Mutating an antibody Fv against a DUF5666 domain-containing protein

The surface covered by this antibody Fv lay across the strands and adjoining loops of a DUF5666 domain-containing protein from Hyphomonadaceae. The strands offered several threonines, a valine, a cysteine and a glutamate, while a loop added a proline and an aspartate. The patch thus combined short side chains, suited to close packing, with negative charge.

Target sequence: MLRSAILGAAFLGLAAPALATTFTFETAKPVDDSRVTVIGTVWTCEGTVCTGDMDRKKVTLRDCKKIAKKTGEITSFKNDKYELSAEDIETCKASARD

Starting Fv: VH: QVQLQESGPGLVKPSETLSLTCTVSGFSVSNQFLHWVRQAPGKGLEWLGVIFSNIPLYYNTPFTSRLTISVDTSKNQFSLKLSSVTAADTAVYYCARSDGNALAHWGQGTLVTVSS VL: EIVLTQSPDFQSVTPKEKVTITCRASQSIDKYLHWYQQKPDQSPKLLIKHASESLSGIPSRFSGSGSGTDFTLTINSLEAEDAATYYCQQEFRFPLTFGQGTKLEIK

Backbone model:
Amino acid sequence: MLRSAILGAAFLGLAAPALATTFTFETAKPVDDSRVTVIGTVWTCEGTVCTGDMDRKKVTLRDCKKIAKKTGEITSFKNDKYELSAEDIETCKASARD
Amino acid sequence: QVQLQESGPGLVKPSETLSLTCTVSGFSVSNQFLHWVRQAPGKGLEWLGVIFSNIPLYYNTPFTSRLTISVDTSKNQFSLKLSSVTAADTAVYYCARSDGNALAHWGQGTLVTVSS
Amino acid sequence: EIVLTQSPDFQSVTPKEKVTITCRASQSIDKYLHWYQQKPDQSPKLLIKHASESLSGIPSRFSGSGSGTDFTLTINSLEAEDAATYYCQQEFRFPLTFGQGTKLEIK
């Protein structure tokens, strides 16, 4: 009964549909792994392009920096509505690991 | 089993739009790198572009103004439109899927002839 | 754009012989080169990825080597069924590009 109510309280799992938006980032060099996990997202990569779904609306410099530490230098980061500015891309490059 | 199949008109008139559909089975068109490649008769392979879900990622340079790649998730299909065609666009057109690197899965190809 | 130049364009070969096909890139592409086989009236088939990675279902007589700008596909002990056109393709940078192809015929 009580444990069933906890599973029933997984109504959070039945709640409003998640707002997953597809994000794309580009790297200066190809990413070897076809799948990369960073910032709680599994990114599918081909060559210099990686794509993943995140429950976010906008691209951020903070996320770019975390991605760059994992994958190396980032040359673009965007979704269908927002693109990280050229200024922020340059700042993000300083966080990348060679 | 992963399968891709091209379909569309085999004959297109000059200046019109070439339109092809790739129907896939064994996987969803979502979250896949999906490509179009063509091969003129007796010639080599020419890469046209790639889409991921509903985001066209790249079109090859000669085609940036004429090419549209799109996905229809409800039909599990993706499509190619090439506008303003000439005889130089006569080719076998292939759809393909990469497995996170190389083009591992190909359709059978469909010949499209551009002729008056 | 990265240009791939294959050699030779055409080769007539005898079964059981060793065949070597080369691909040269116009700039370094590290290991990001793939090889495909295309038989007449068929779709291309992936043989080798990342210059030298073997694939399930591909006969062991096919091997690849090289890095940077110079790459080689080797067929040890050619079979009659290997008569085909072979293409290299780079995935170092978009746009993806193919070599012009190497056609092998069986003597």

Residues are numbered sequentially along each chain, not by an antibody numbering scheme, and those of the Fv are marked heavy or light. All structures were computed, and every statement about binding is a prediction drawn from a modelled interface rather than a measurement.

In the starting model, target Glu46 received hydrogen bonds from heavy His35 and heavy Ser98, and also lay against the like-charged light Glu91. Heavy Phe33 covered target Thr44, Cys45 and Glu46. Heavy Phe52 rested on target Thr44 and Thr51, heavy Ile55 on target Thr22, and both heavy Leu57 and light Phe94 on target Val49. In the loop, target Pro30 met the rings of light Tyr32 and light Phe92, while target Asp32 formed a salt bridge with light Lys31 and a hydrogen bond with light Tyr32. Each mutant was made from the best design so far, called the parent, and compared with it.

The first mutant carried heavy p.Gly100Lys, and its modelled interface deteriorated. The glycine, in CDR-H3, had only grazed target Ser34, Cys45 and Glu46, and with lysine the Fv could not be placed reliably on the target. A positive charge might seem a natural partner for an acidic patch, but this site may have lacked room for a long side chain, or the loop may have needed the backbone freedom of glycine.

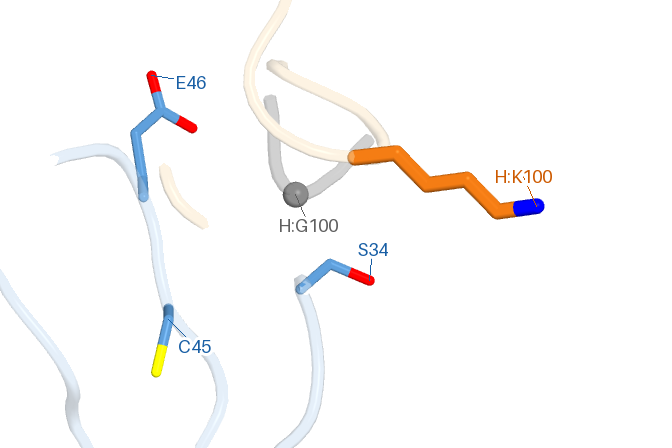
Heavy p.Gly100Lys is laid onto the parent's pose beside target Ser34, Cys45 and Glu46, with the old side chain in gray, the new one in orange and target residues in blue. Each close-up shows one of several predicted models, with close polar atoms joined by dashes; the text follows the consensus of the predictions, so the two can differ.

Light p.Phe94Tyr, in CDR-L3, had a negative predicted effect. The phenylalanine had made a nonpolar contact with target Val49, whereas the mutant gave no dependable model of the complex. Tyrosine adds only a hydroxyl group, which is costly to bury without a hydrogen-bonding partner, and a valine side chain could not have provided one.

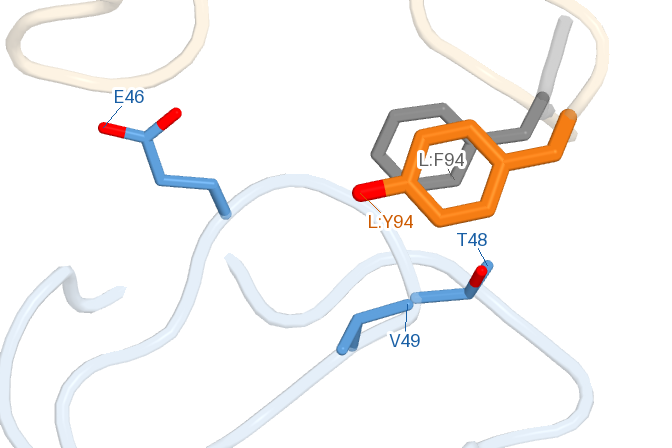
Light p.Phe94Tyr is shown with target Glu46, Thr48 and Val49.

With the CDR-H2 pair heavy p.Phe52Leu/p.Ile55Leu, the modelled interface deteriorated. The original residues had covered target Thr44, Thr51 and Thr22, and where the leucines would sit remained uncertain. Both mutations preserved hydrophobic character, which suggested that shape mattered over these threonines, although the loss could not be assigned to either position.

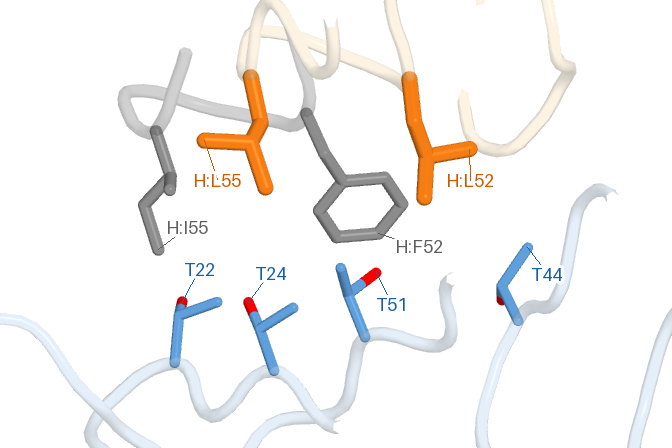
Heavy p.Phe52Leu/p.Ile55Leu is shown with target Thr22, Thr24, Thr44 and Thr51.

Heavy p.Asn101Ser, in CDR-H3, improved the modelled interface, and this mutant became the parent. Asparagine and serine each made only glancing contact with target Glu46, so the contacts did not explain the gain. The smaller side chain may have been easier to accommodate within the loop.

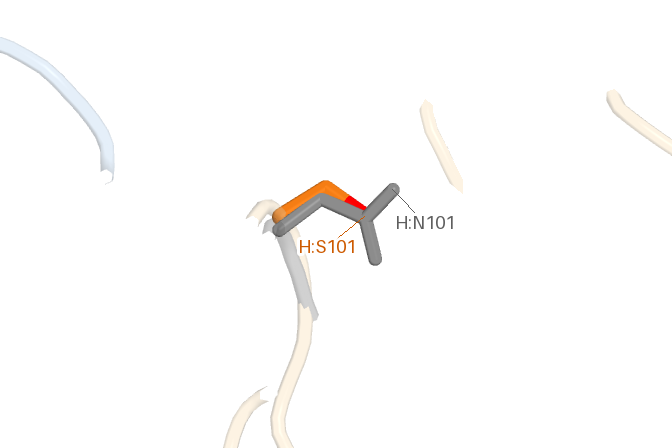
Heavy p.Asn101Ser is shown with the earlier Fv laid onto the new pose and no target residue near enough to be drawn.

For heavy p.Ser101Asp/light p.Phe92His, the predicted effect was strongly negative. The serine had been close to target Glu46 and the phenylalanine had lain against target Pro30, but no trustworthy arrangement emerged for the mutant. Aspartate could have been repelled by the glutamate, and histidine offered the proline a smaller, more polar ring. Either or both might have been responsible.

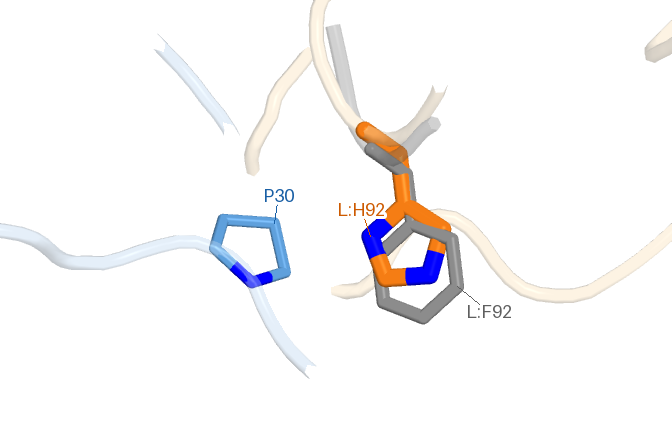
Light p.Phe92His is shown with target Pro30.

The combination heavy p.His35Thr/light p.Phe92Pro made the modelled interface deteriorate sharply. It removed the CDR-H1 histidine that bonded to target Glu46 together with a ring that covered target Pro30, and left the position of the Fv in doubt. Threonine was probably too short to reach the carboxylate, and proline may have distorted CDR-L3, but the two effects could not be separated.

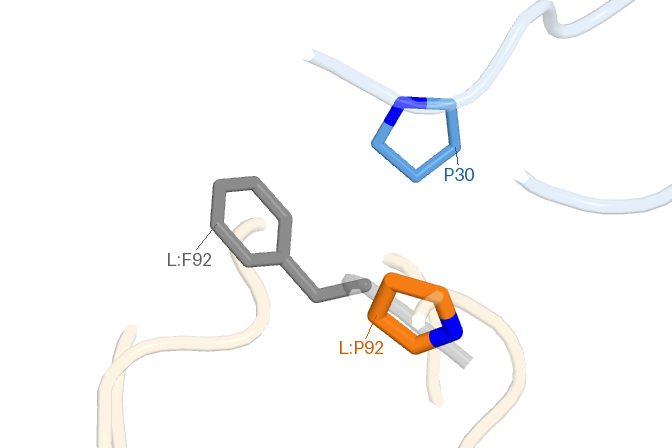
Light p.Phe92Pro is shown with target Pro30.

The predicted effect of heavy p.Phe52Tyr was negative. Tyrosine kept the packing against target Thr44 and Thr51 and even added a hydrogen bond to Thr44, so the contacts alone did not account for the result. One possibility was that the bond failed to repay the cost of stripping water from the hydroxyl. An extra hydrogen bond in a model need not be a net gain.

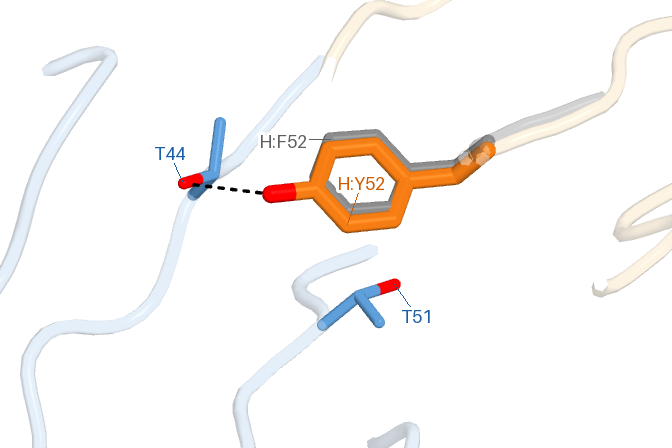
Heavy p.Phe52Tyr is shown with target Thr44 and Thr51.

Light p.Phe92Tyr left the modelled interface essentially unchanged, and the parent was retained. The new ring lay on target Pro30 as the old one had. Aromatic faces commonly pack well against proline, and here the added hydroxyl appeared to be tolerated, unlike at light position 94 and heavy position 52.

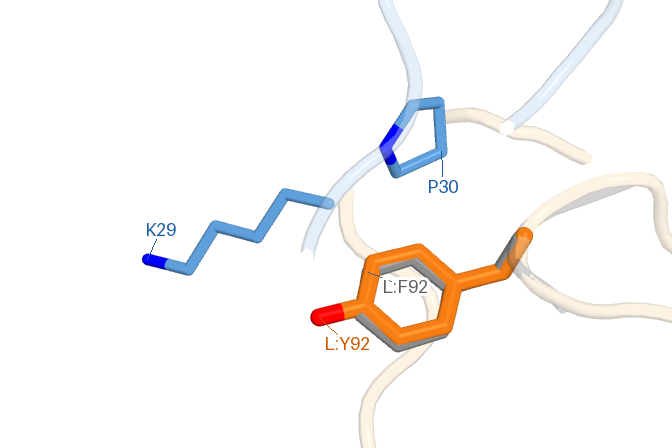
Light p.Phe92Tyr is shown with target Lys29 and Pro30.

With light p.Glu91Phe/p.Arg93Gln, in CDR-L3, the modelled interface improved, and both mutations joined heavy Ser101 in the parent. Light Glu91 had held its negative charge close to target Glu46, whereas the phenylalanine packed against that residue and target Gly47. Neither arginine nor glutamine at light position 93 touched the target consistently. Exchanging repulsion for packing was a plausible explanation, but neither mutation was tested alone, and an indirect contribution from the glutamine remained possible.

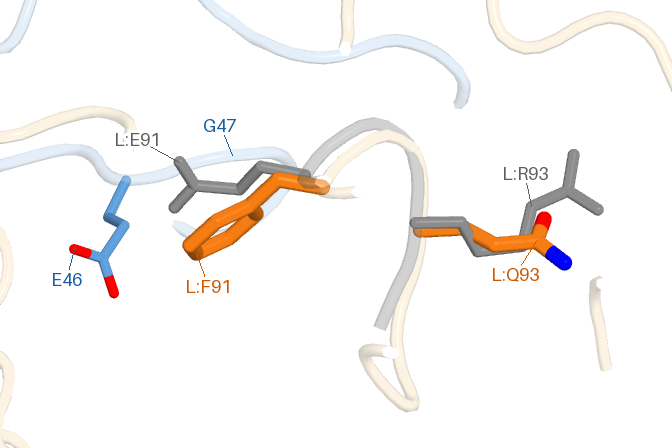
Light p.Glu91Phe/p.Arg93Gln is shown with target Glu46 and Gly47.

Heavy p.Tyr58Arg/light p.Phe91Ile had a large negative predicted effect. In the current parent, heavy Tyr58 of CDR-H2 hydrogen-bonded to target Glu26 and lay against both Glu26 and Val49. Arginine replaced these contacts with a salt bridge to Glu26. Meanwhile, the isoleucine gave up the phenylalanine's packing on target Glu46 and Gly47, merely brushing Pro30 and Gly47. The new charge pair apparently could not make up for the lost packing, though the share of each site was unknown.

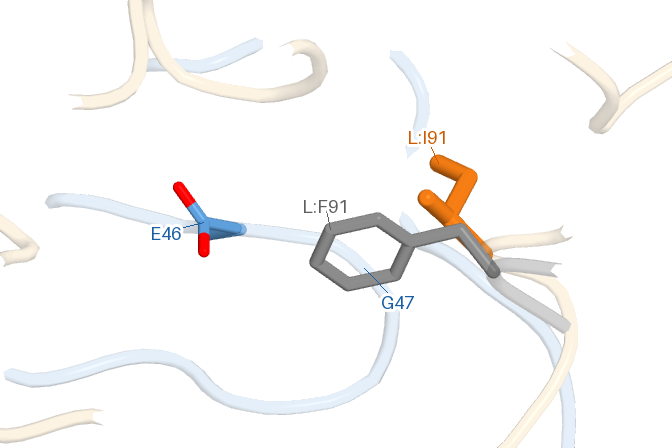
Light p.Phe91Ile is shown with target Glu46 and Gly47.

When heavy p.Ser98Arg was introduced into CDR-H3, the modelled interface deteriorated severely. Serine had donated a hydrogen bond to target Glu46, and the arginine mutant yielded no convincing complex. Because heavy Phe33, heavy His35 and light Phe91 already surrounded that glutamate, there was probably too little space for arginine, however suitable its charge.

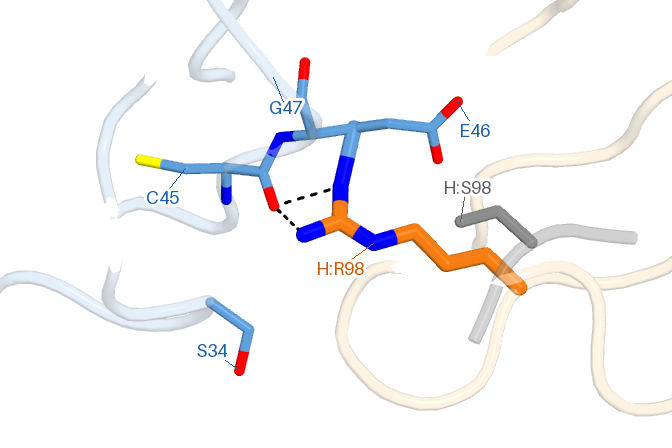
Heavy p.Ser98Arg is shown with target Ser34, Cys45, Glu46 and Gly47.

Heavy p.Ser101Asn restored the starting residue, with a strongly negative predicted effect. The serine had no persistent contact with the target in this parent, yet with asparagine the Fv could no longer be positioned with confidence. This agreed with the earlier comparison of the two residues and pointed to an indirect role, perhaps in the shape of CDR-H3.

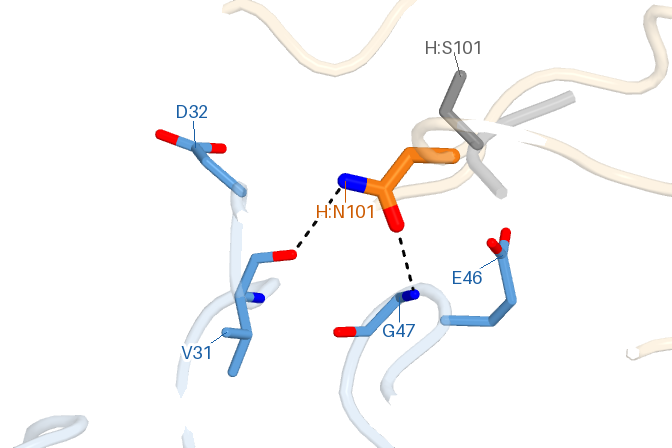
Heavy p.Ser101Asn is shown with target Val31, Asp32, Glu46 and Gly47.

With light p.Phe92Ile, the modelled interface deteriorated greatly. The ring on target Pro30 was gone, and the model was too uncertain to show what replaced it. Isoleucine is hydrophobic but branches close to the backbone and has no flat face, so nonpolar character alone seemed insufficient here.

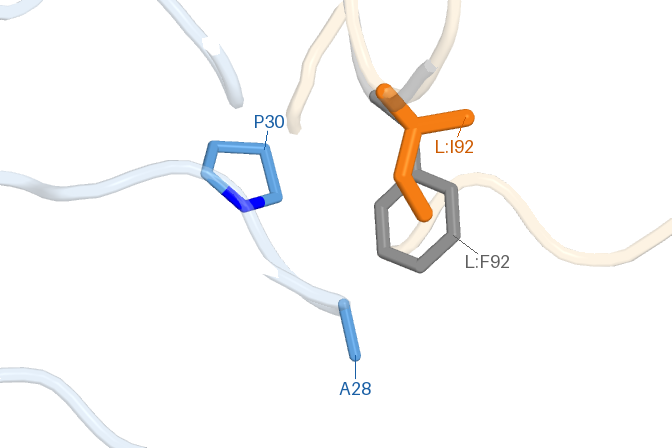
Light p.Phe92Ile is shown with target Ala28 and Pro30.

The predicted effect of heavy p.Leu57Arg, in CDR-H2, was strongly negative. Leucine had rested on target Val49, whereas arginine found no lasting partner on the target. The mutation appeared to sacrifice a useful hydrophobic contact without gaining anything from the acidic residues of the patch.

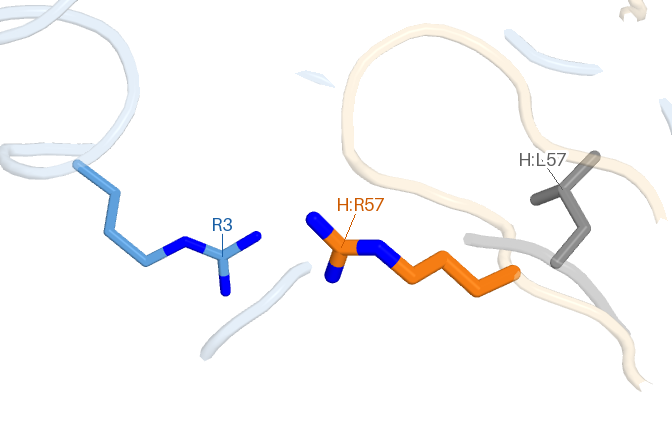
Heavy p.Leu57Arg is shown with target Arg3, with the parent laid onto the mutant's pose.

Light p.Phe92Ser caused a large deterioration of the modelled interface. In place of the ring's packing on target Pro30, serine only skimmed Ala28, Pro30 and Thr48, and the Fv shifted. Heavy Ser101 gained a hydrogen bond to the backbone of target Gly47, and light Phe91 reached target Pro30. However, target Asp32 lost its salt bridge with light Lys31 and both its hydrogen bond and its packing with light Tyr32. The ring may therefore have helped to keep the light chain aligned with the target loop.

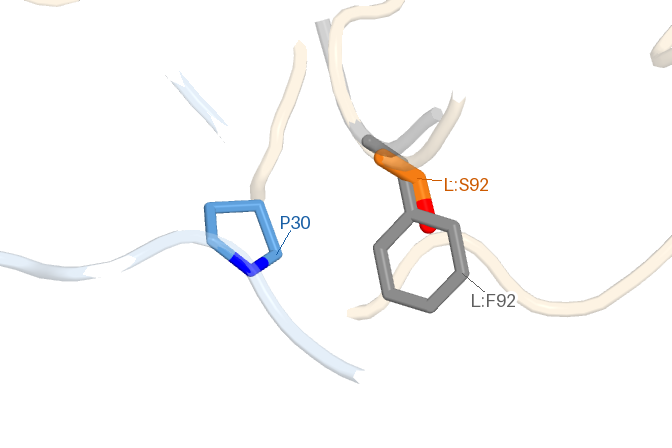
Light p.Phe92Ser is shown with target Pro30, with the parent laid onto the mutant's pose.

For light p.Phe92Val, the predicted effect was large and negative. Valine still packed against target Pro30, although elsewhere heavy Tyr58 lost its contact with target Val49. Simply reaching the proline was evidently not enough. Of the single mutations at this position, only tyrosine had been tolerated, which suggested a need for a broad aromatic face.

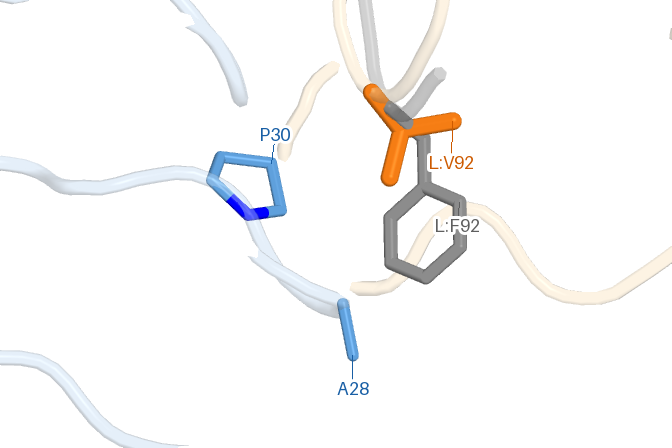
Light p.Phe92Val is shown with target Ala28 and Pro30.

With heavy p.Tyr58His, the modelled interface improved greatly, and the mutation was kept. Histidine preserved the hydrogen bond and packing with target Glu26 while giving up the tyrosine's contact with target Val49. Since no contact was added, the size of the gain was not readily explained. The compact imidazole may have met the carboxylate with better geometry, while retaining the packing that arginine had lacked in the earlier double mutant.

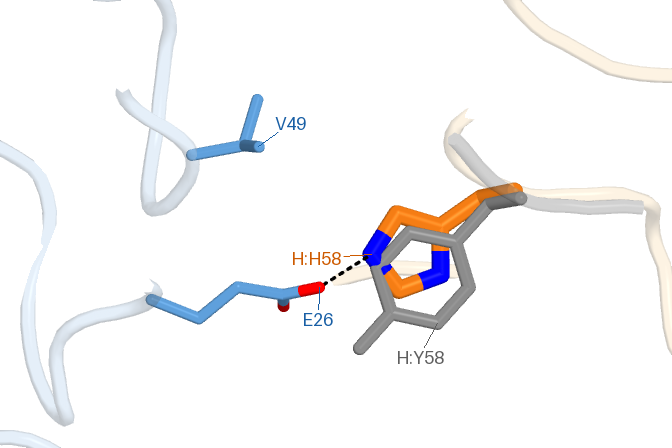
Heavy p.Tyr58His is shown with target Glu26 and Val49.

This mutant was the best design overall, carrying heavy p.Tyr58His/p.Asn101Ser and light p.Glu91Phe/p.Arg93Gln. Its interface was modelled with confidence and was predicted to be far better than that of the starting Fv.

Final Fv: VH: QVQLQESGPGLVKPSETLSLTCTVSGFSVSNQFLHWVRQAPGKGLEWLGVIFSNIPLHYNTPFTSRLTISVDTSKNQFSLKLSSVTAADTAVYYCARSDGSALAHWGQGTLVTVSS VL: EIVLTQSPDFQSVTPKEKVTITCRASQSIDKYLHWYQQKPDQSPKLLIKHASESLSGIPSRFSGSGSGTDFTLTINSLEAEDAATYYCQQFFQFPLTFGQGTKLEIK

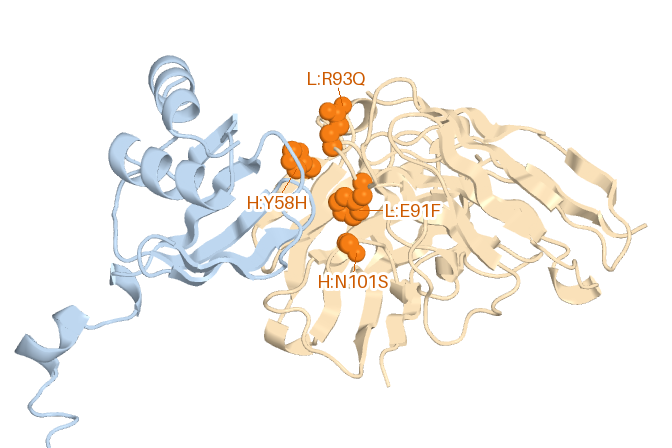
The whole final complex is shown with the target in pale blue, the Fv in pale orange and the side chains that differ from the start as orange spheres.

Taken together, the predictions favored a binder that surrounded target Glu46 with compact hydrogen-bond donors, heavy His35 and Ser98, and with uncharged rings, heavy Phe33 and light Phe91. Target Glu26 was best served by histidine at heavy position 58. At the loop, target Pro30 called for phenylalanine or tyrosine at light position 92, while light Lys31 and Tyr32 held target Asp32. The strands suited nonpolar side chains, with heavy Phe52 and Ile55 over the threonines, and heavy Leu57 and light Phe94 on target Val49. Small residues were preferred at heavy positions 100 and 101, despite their scant contact with the target.

The predictions argued against adding hydroxyls to heavy Phe52 or light Phe94, against removing the aromatic ring at light position 92 and, less directly, against acidic residues near target Glu46. Although the patch was acidic, every mutant that introduced lysine or arginine fared worse in the models, which favored closely fitting rings and small polar side chains over long, positively charged ones.